Designing a minibinder for a SWIM-type domain-containing protein

The site on this SWIM-type domain-containing protein from Acidobacteriota poses a mixed chemical problem: a binder has to cover alanine-rich helical surface, meet the backbone of a strand edge and accommodate several positively charged arginines.

Target sequence: MIELKSAEQLSKAIARARAGSLFVRFVQFRQFKVENRQNGATYDVNFFVRAGRRFGHCTCKGGERGLACKHIVAAAAVQTGIAAMRRAH

The starting binder has 64 residues, forming four helices and a short strand.

Starting sequence: SWEKEFKEMKKMWSEIIPGFDKVIKKFEKAFSSSVSESELENIDINSPAAKFMLDELEKELKKQ

Structure prediction before any mutation:
Amino acid sequence: MIELKSAEQLSKAIARARAGSLFVRFVQFRQFKVENRQNGATYDVNFFVRAGRRFGHCTCKGGERGLACKHIVAAAAVQTGIAAMRRAH
Amino acid sequence: SWEKEFKEMKKMWSEIIPGFDKVIKKFEKAFSSSVSESELENIDINSPAAKFMLDELEKELKKQ
């Protein structure tokens, strides 16, 4: 898992998410599944807060090494959109 | 409750992405009548709504 501290961590992941063919599925608040449509692999993405610190986790190889991956950013974008729709409630 | 979960999410992301609330408002204005929550729950990242979210998040992230 990786602590989400700054914008720099996420910038490269955004570019990769744009270039990728990802499908994002909402499971529940702060929990997603992300599929790479090119190879069919599916990964679990989770967001959580611990002792006031923010963390993201992905089960992909990069995520298991503690890197901010494109899957985390893709899930973050979708969570933002879902929050927007729920706020319009 | 959704209100509590929304507040926790907003707190979590706002510290990383200073314009997070602005991104939410822009998305709502642009897509609230054309995209449903259920569509967002199973979405291709290259769809117009998801691309919009990535673009706006990137803009706010670059402001650092």
């Amino acid at each position: 898992m990786i602590e989400l501290k700054s914008a720099e961590q996420l910038s490269k992941a955004i570019a990769r998410a744009r270039a990728g063919s990802l499908f994002v599925r909402f499971v529940q608040f702060r929990q997603f599944k992300v599929e790479n449509r090119q190879n069919g692999a599916t990964y679990d993405v989770n967001f959580f807060v611990r002792a006031g610190r923010r963390f993201g986790h992905c089960t992909c190889k990069g995520g298991e090494r503690g890197l901010a991956c494109k899957h985390i950013v893709a899930a973050a974008a979708v969570q933002t959109g879902i929050a927007a729709m729920r706020r319009a409630h | 409750s959704w209100e509590k979960e929304f507040k926790e999410m907003k707190k979590m992301w706002s510290e990383i992405i200073p314009g997070f609330d602005k991104v939410i408002k822009k998305f709502e204005k642009a897509f609230s009548s054309s995209v449903s929550e259920s569509e967002l729950e199973n979405i291709d990242i290259n769809s117009p709504a998801a691309k919009f979210m990535l673009d706006e998040l990137e803009k706010e992230l670059k402001k650092q």

All structures and binding outcomes here are predicted by computation, and none is measured. Each design is made from, and compared with, the working design, meaning the best so far. Substitutions always refer to the binder.

Design 1. E37D+L57S+L61F ranks lower than the starting design. In helix 4, Ser57 loses the leucine's contact with target Ala77, and Phe61 only grazes target Ser11 where Leu61 lay against Ala7, Leu10 and Ile14. Asp37 keeps the salt bridge to target Arg86 but leaves Ile82. Lost nonpolar packing is a likely cause, though no single substitution can be blamed.

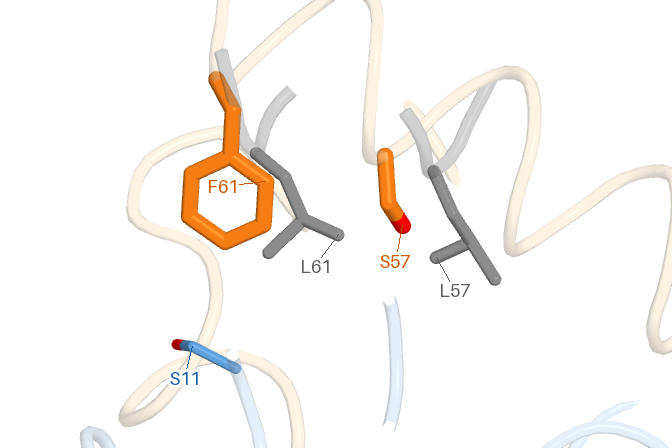
L61F and L57S near target Ser11, with the old binder laid onto the new pose; old side chains are gray, new ones orange and target residues blue. These views use one predicted model apiece and draw its polar contacts as dashes; the text goes by what most predictions agree on, which may be fewer bonds.

Design 2. K25D leaves predicted binding about the same. In helix 2, a lysine at the fringe of target Arg87 becomes an aspartate that forms a salt bridge with it. The charges are better matched, but this brings no clear gain and the substitution is not kept.

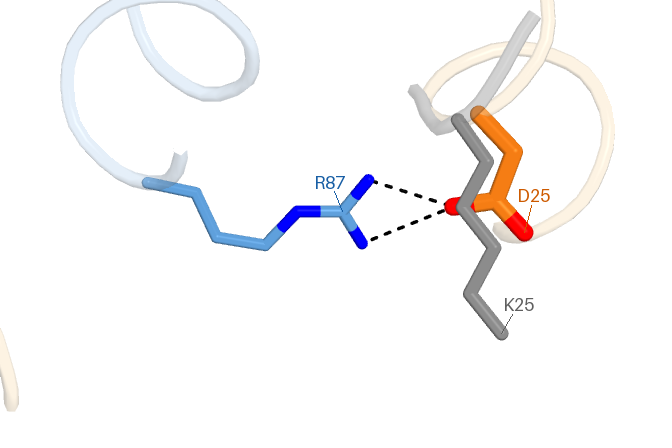
K25D beside target Arg87.

Design 3. E5Y+E15W+L40F ranks level with the working design. Tyr5 and Trp15 give up salt bridges to target Arg30 and Arg54, while the tyrosine reaches target Ile82 and Ala83 and the tryptophan Leu4 and Lys5. Phe40 exchanges target Ile82 and Met85 for Val78. Added packing may offset the lost charge pairs.

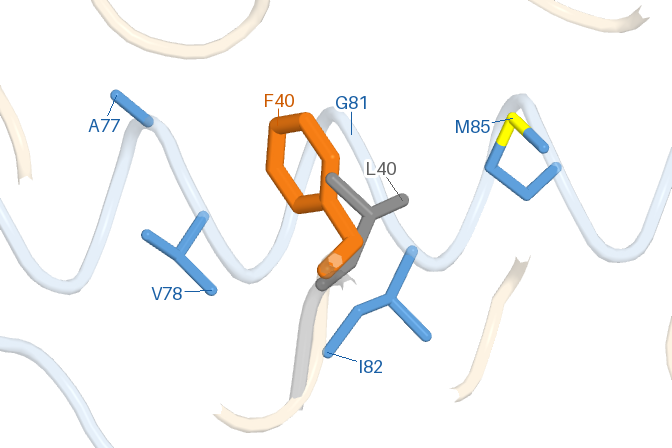
L40F among target Ala77, Val78, Gly81, Ile82 and Met85.

Design 4. W2A+F6L+I43F is computed to be unfavorable. All three positions keep their partners: Ala2 meets target Arg86, Leu6 meets Ala83 and Arg87, and Phe43 retains the backbone hydrogen bond to Val24 and the contact with Val78. Smaller side chains in helix 1 or a bulkier one in the strand could matter, but the contacts do not settle it.

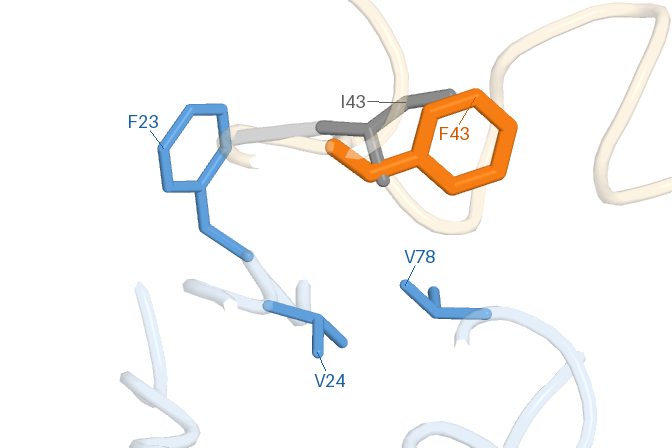
I43F with target Phe23, Val24 and Val78.

Design 5. E8D makes little difference to the ranking. Aspartate is one methylene shorter than glutamate, and the salt bridge from this helix 1 position to target Arg30 fades to a marginal contact. That pairing appears dispensable here.

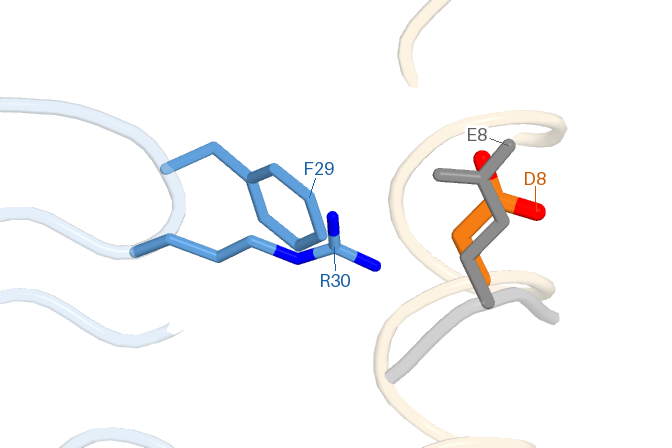
E8D near target Phe29 and Arg30.

Design 6. K11E+K25D+E58L ranks higher and becomes the working design. Leu58 in helix 4 gives up a salt bridge to target Arg18, stays on Ile14 and adds Ser11. Asp25 pairs with target Arg87, and Glu11 comes just within reach of Arg54. Leucine plausibly suits the nonpolar Ile14, and removing lysines may suit an arginine-rich site. Since K25D alone was neutral, the gain probably needs at least one of the other substitutions.

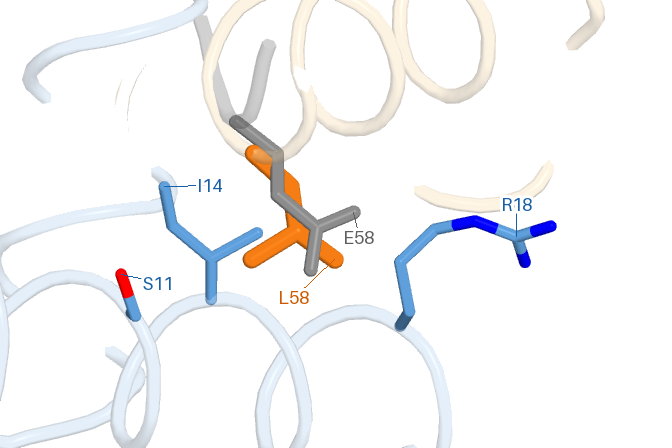
E58L with target Ser11, Ile14 and Arg18.

Design 7. With E15Q+E28D+L61V, predicted binding is weaker. Gln15 still touches target Arg54, without the salt bridge. Asp28 keeps its pairing with target Arg87 but no longer reaches Ala84 or Ala88, and Val61 trades target Leu10 for Ser11. The shorter side chains may cover the nonpolar surface less well, although their effects are not separated.

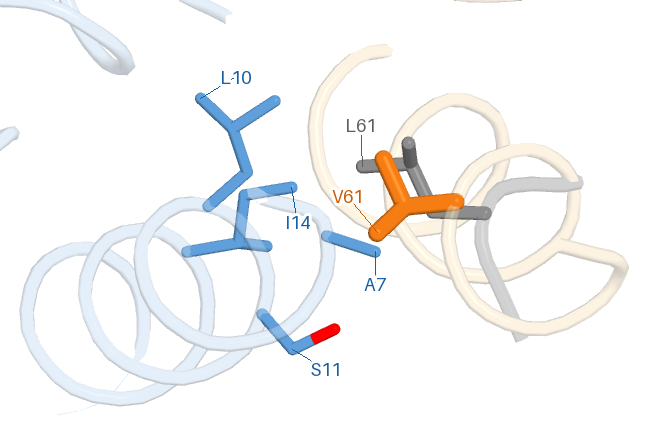
L61V near target Ala7, Leu10, Ser11 and Ile14.

Design 8. L40D is less likely to bind, by the model. Leu40 in helix 3 covers target Gly81, Ile82 and Met85, whereas aspartate makes no lasting contact. A carboxylate is costly to remove from water, and this nonpolar patch probably offers nothing in return.

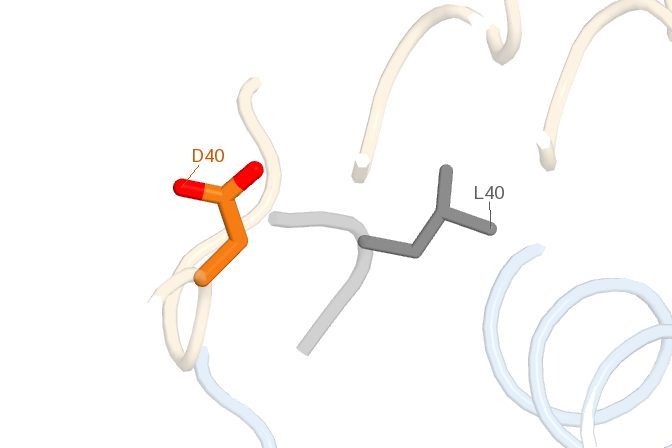
L40D, with the old binder laid onto the new pose and no target residue close enough to draw.

Design 9. D55N ranks about the same. Its helix 4 side chain now forms a hydrogen bond with target Arg18 in place of a salt bridge, suggesting that a neutral polar partner is enough here.

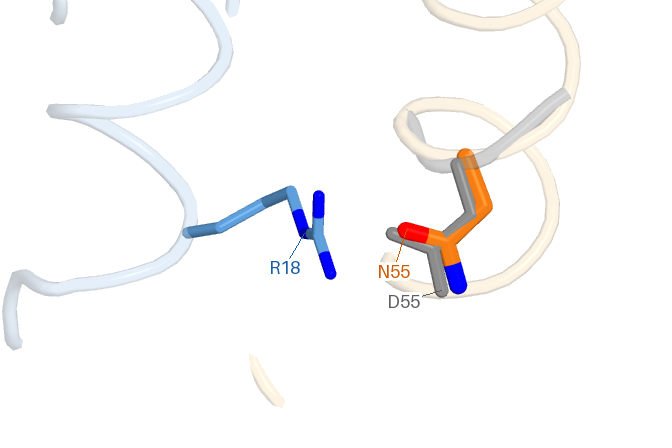
D55N beside target Arg18.

Design 10. L40F on its own is computed to be roughly neutral. The ring stays on target Gly81 and Ile82, gaining Val78 and losing Met85. Set beside the aspartate of design 8, this suggests that nonpolar character matters more than exact shape at binder position 40. Leucine is retained.

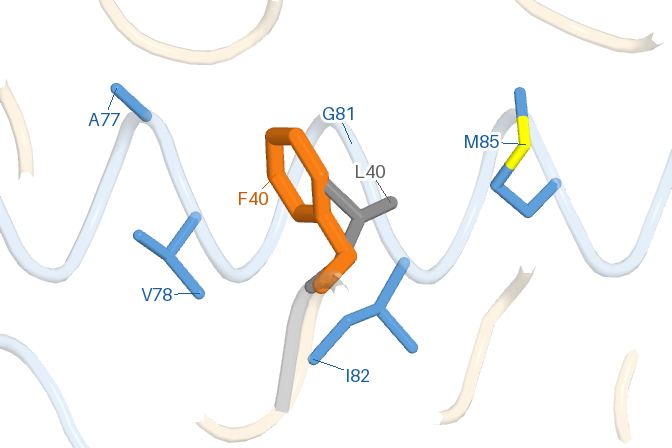
L40F with target Val78, Gly81, Ile82 and Met85.

Design 11. M53Q weakens predicted binding. Met53 in helix 4 lies across target Ala77 and Thr80, while glutamine keeps only Ala77. The side chains are similar in length, so the polar amide is probably a poorer match for this surface than the thioether.

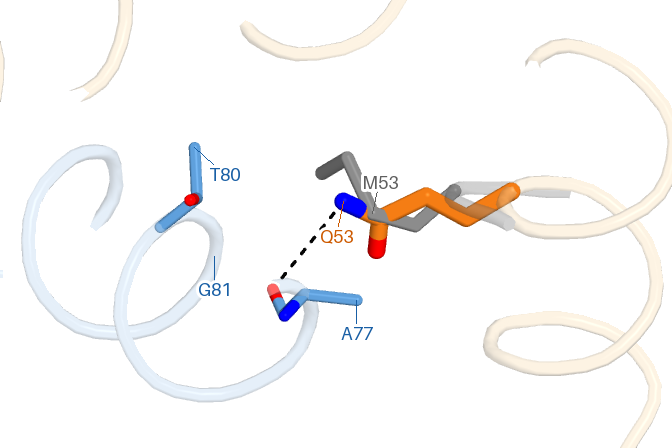
M53Q near target Ala77, Thr80 and Gly81.

Design 12. E11V+E41D+D55W ranks lower. Val11 loses a glancing contact with target Arg54. Asp41 preserves the backbone hydrogen bond to target Phe26 but stops packing against that residue, and Trp55 rests on target Arg18 without a salt bridge. Any of these losses could contribute.

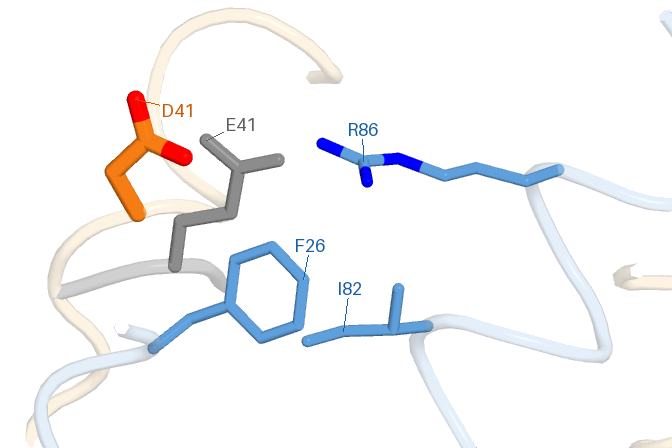
E41D with target Phe26, Ile82 and Arg86.

Design 13. L54H is computed to be unfavorable. Histidine keeps this helix 4 position's contacts with target Ile14, Arg18 and Ala77, and even adds a hydrogen bond to the backbone of Val73. That bond may not repay the cost of placing a polar ring in a largely nonpolar spot.

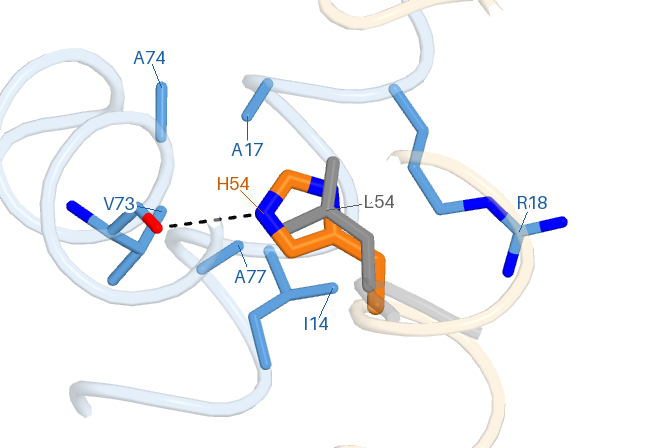
L54H among target Ile14, Arg18, Val73 and Ala77.

Design 14. E15P ranks far higher and is carried forward in the working design. Proline stays against target Arg54 but gives up the salt bridge. Nearby in helix 1, binder Met12 gains contact with target Phe48, and binder Trp13 with Phe47. Proline restricts the backbone, so it may shape the end of this helix in a way that seats those nonpolar side chains better.

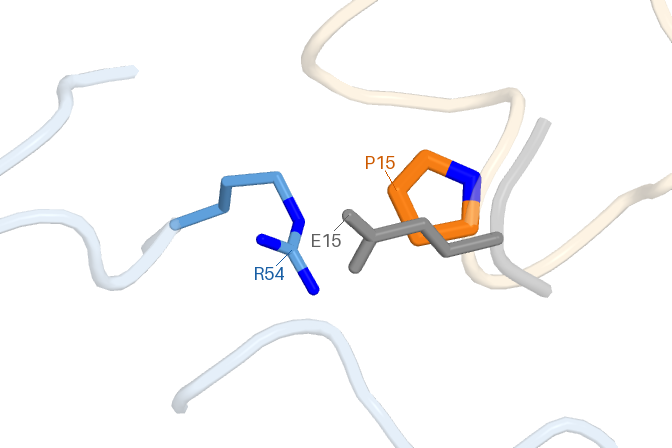
E15P beside target Arg54.

Design 15. E8D, now made in the Pro15 background, ranks lower. Both glutamate and aspartate touch target Phe29, so the contacts do not explain the drop. The same substitution was neutral in design 5, a reminder that tolerance can depend on the rest of the binder.

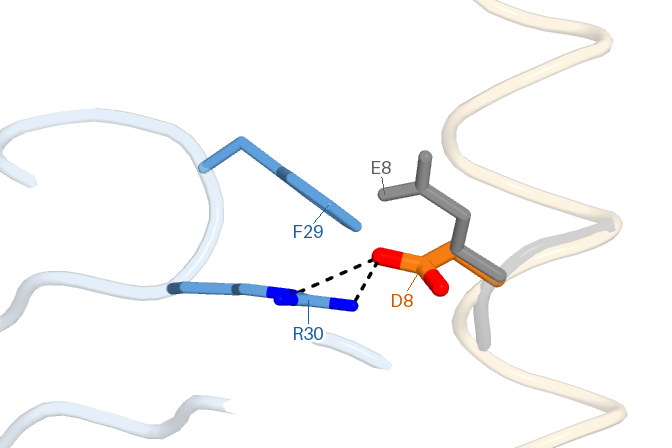
E8D with target Phe29 and Arg30.

Design 16. After I45L, predicted binding is essentially unchanged. This loop residue keeps its backbone hydrogen bond to target Leu22 and its packing with Leu22 and Ala74, and adds Val24. Either aliphatic side chain seems to fit, and isoleucine stays.

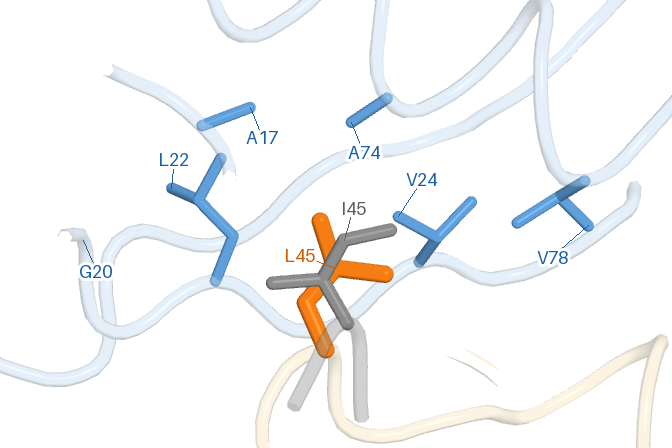
I45L among target Leu22, Val24 and Ala74.

Design 17. F6V+E8D+V35I is less likely to bind, by the model. Val6 still meets target Ala83 and Arg87, Asp8 gains a salt bridge to Arg30, and Ile35 settles more firmly on Met85. However, binder Met12 loses target Phe47. E8D alone was already unfavorable in this background, and the smaller side chain at position 6 may add to the cost.

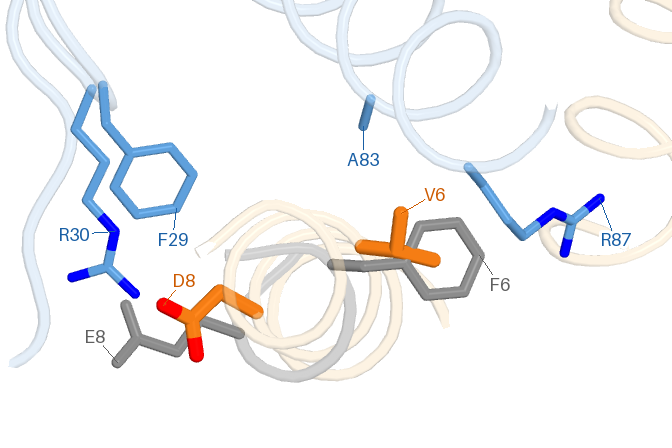
F6V and E8D near target Phe29, Arg30, Ala83 and Arg87.

Design 18. E5H+D55Y+L57M makes predicted binding much weaker. His5 stays on target Phe29 but loses the salt bridge to Arg86, and Tyr55 leans on target Arg18 without pairing its charge. Met57 keeps the contact with target Ala77. Removing both acids is a plausible cause, but earlier designs tolerated the loss of each, so the new side chains or their combination may matter too.

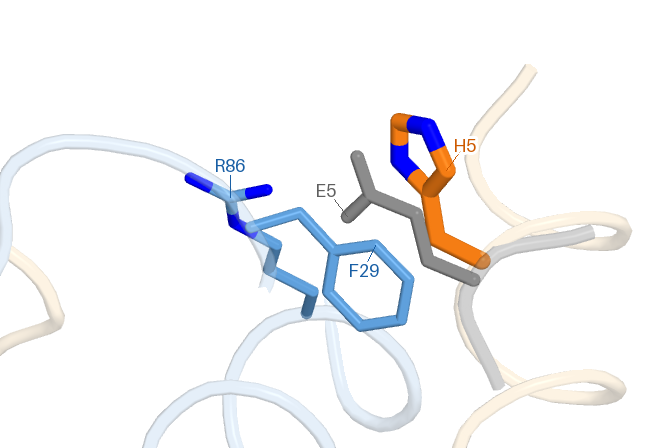
E5H with target Phe29 and Arg86.

Design 19. S32P ranks far lower. Ser32, in the loop after helix 2, rests against target Met85, whereas proline leaves it and only brushes His89. The contact change is small for so large a drop, and proline may force an unsuitable loop shape.

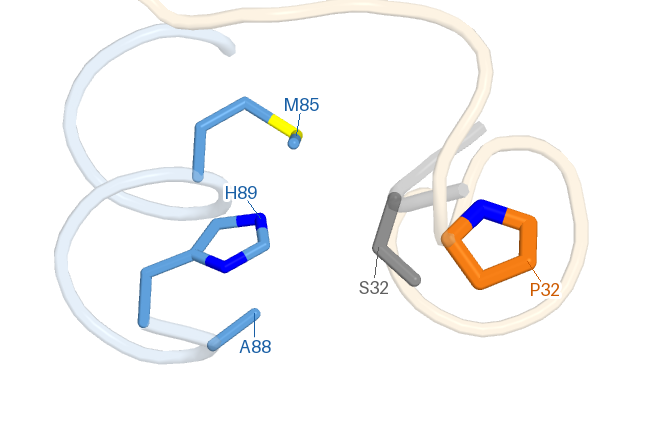
S32P near target Met85, Ala88 and His89.

The best overall is design 14, which carries K11E+E15P+K25D+E58L. It ranks far higher than the start, and its interface is predicted with confidence.

Final sequence: SWEKEFKEMKEMWSPIIPGFDKVIDKFEKAFSSSVSESELENIDINSPAAKFMLDELLKELKKQ

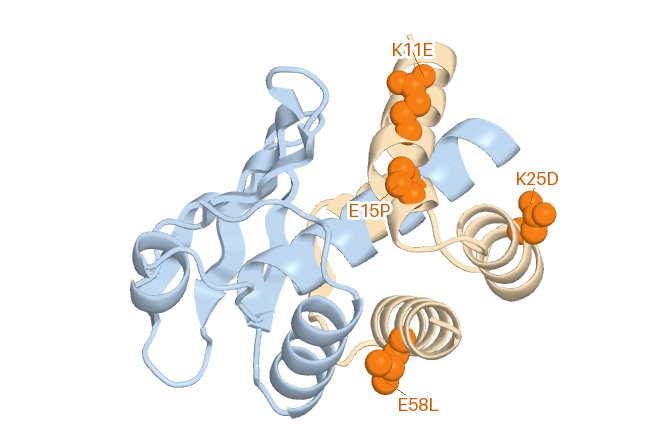
The final complex, with the target pale blue, the binder pale orange and side chains that differ from the start as orange spheres.

The predictions favor a binder that covers the target's helices with nonpolar side chains: leucine or phenylalanine at 40 against target Gly81 and Ile82, methionine at 53 against Ala77 and Thr80, and leucine at 54 against Ile14 and Ala77. Leucines at binder positions 57, 58 and 61 extend this surface, although their support comes from combined substitutions. In helix 1, Pro15 gives the clearest gain, with binder Met12 and Trp13 against target Phe47. Binder residues 41, 43 and 45 form backbone hydrogen bonds with target Phe26, Val24 and Leu22, and 45 accepts isoleucine or leucine.

Around this core, the favored design sets acids at 5, 25, 28, 37, 41 and 55 against target arginines, though asparagine also serves at 55 and an extra salt bridge need not improve the ranking. The predictions argue against polar replacements at binder positions 40, 53 and 54, against shortening Glu8 in the final background, and against proline at loop position 32.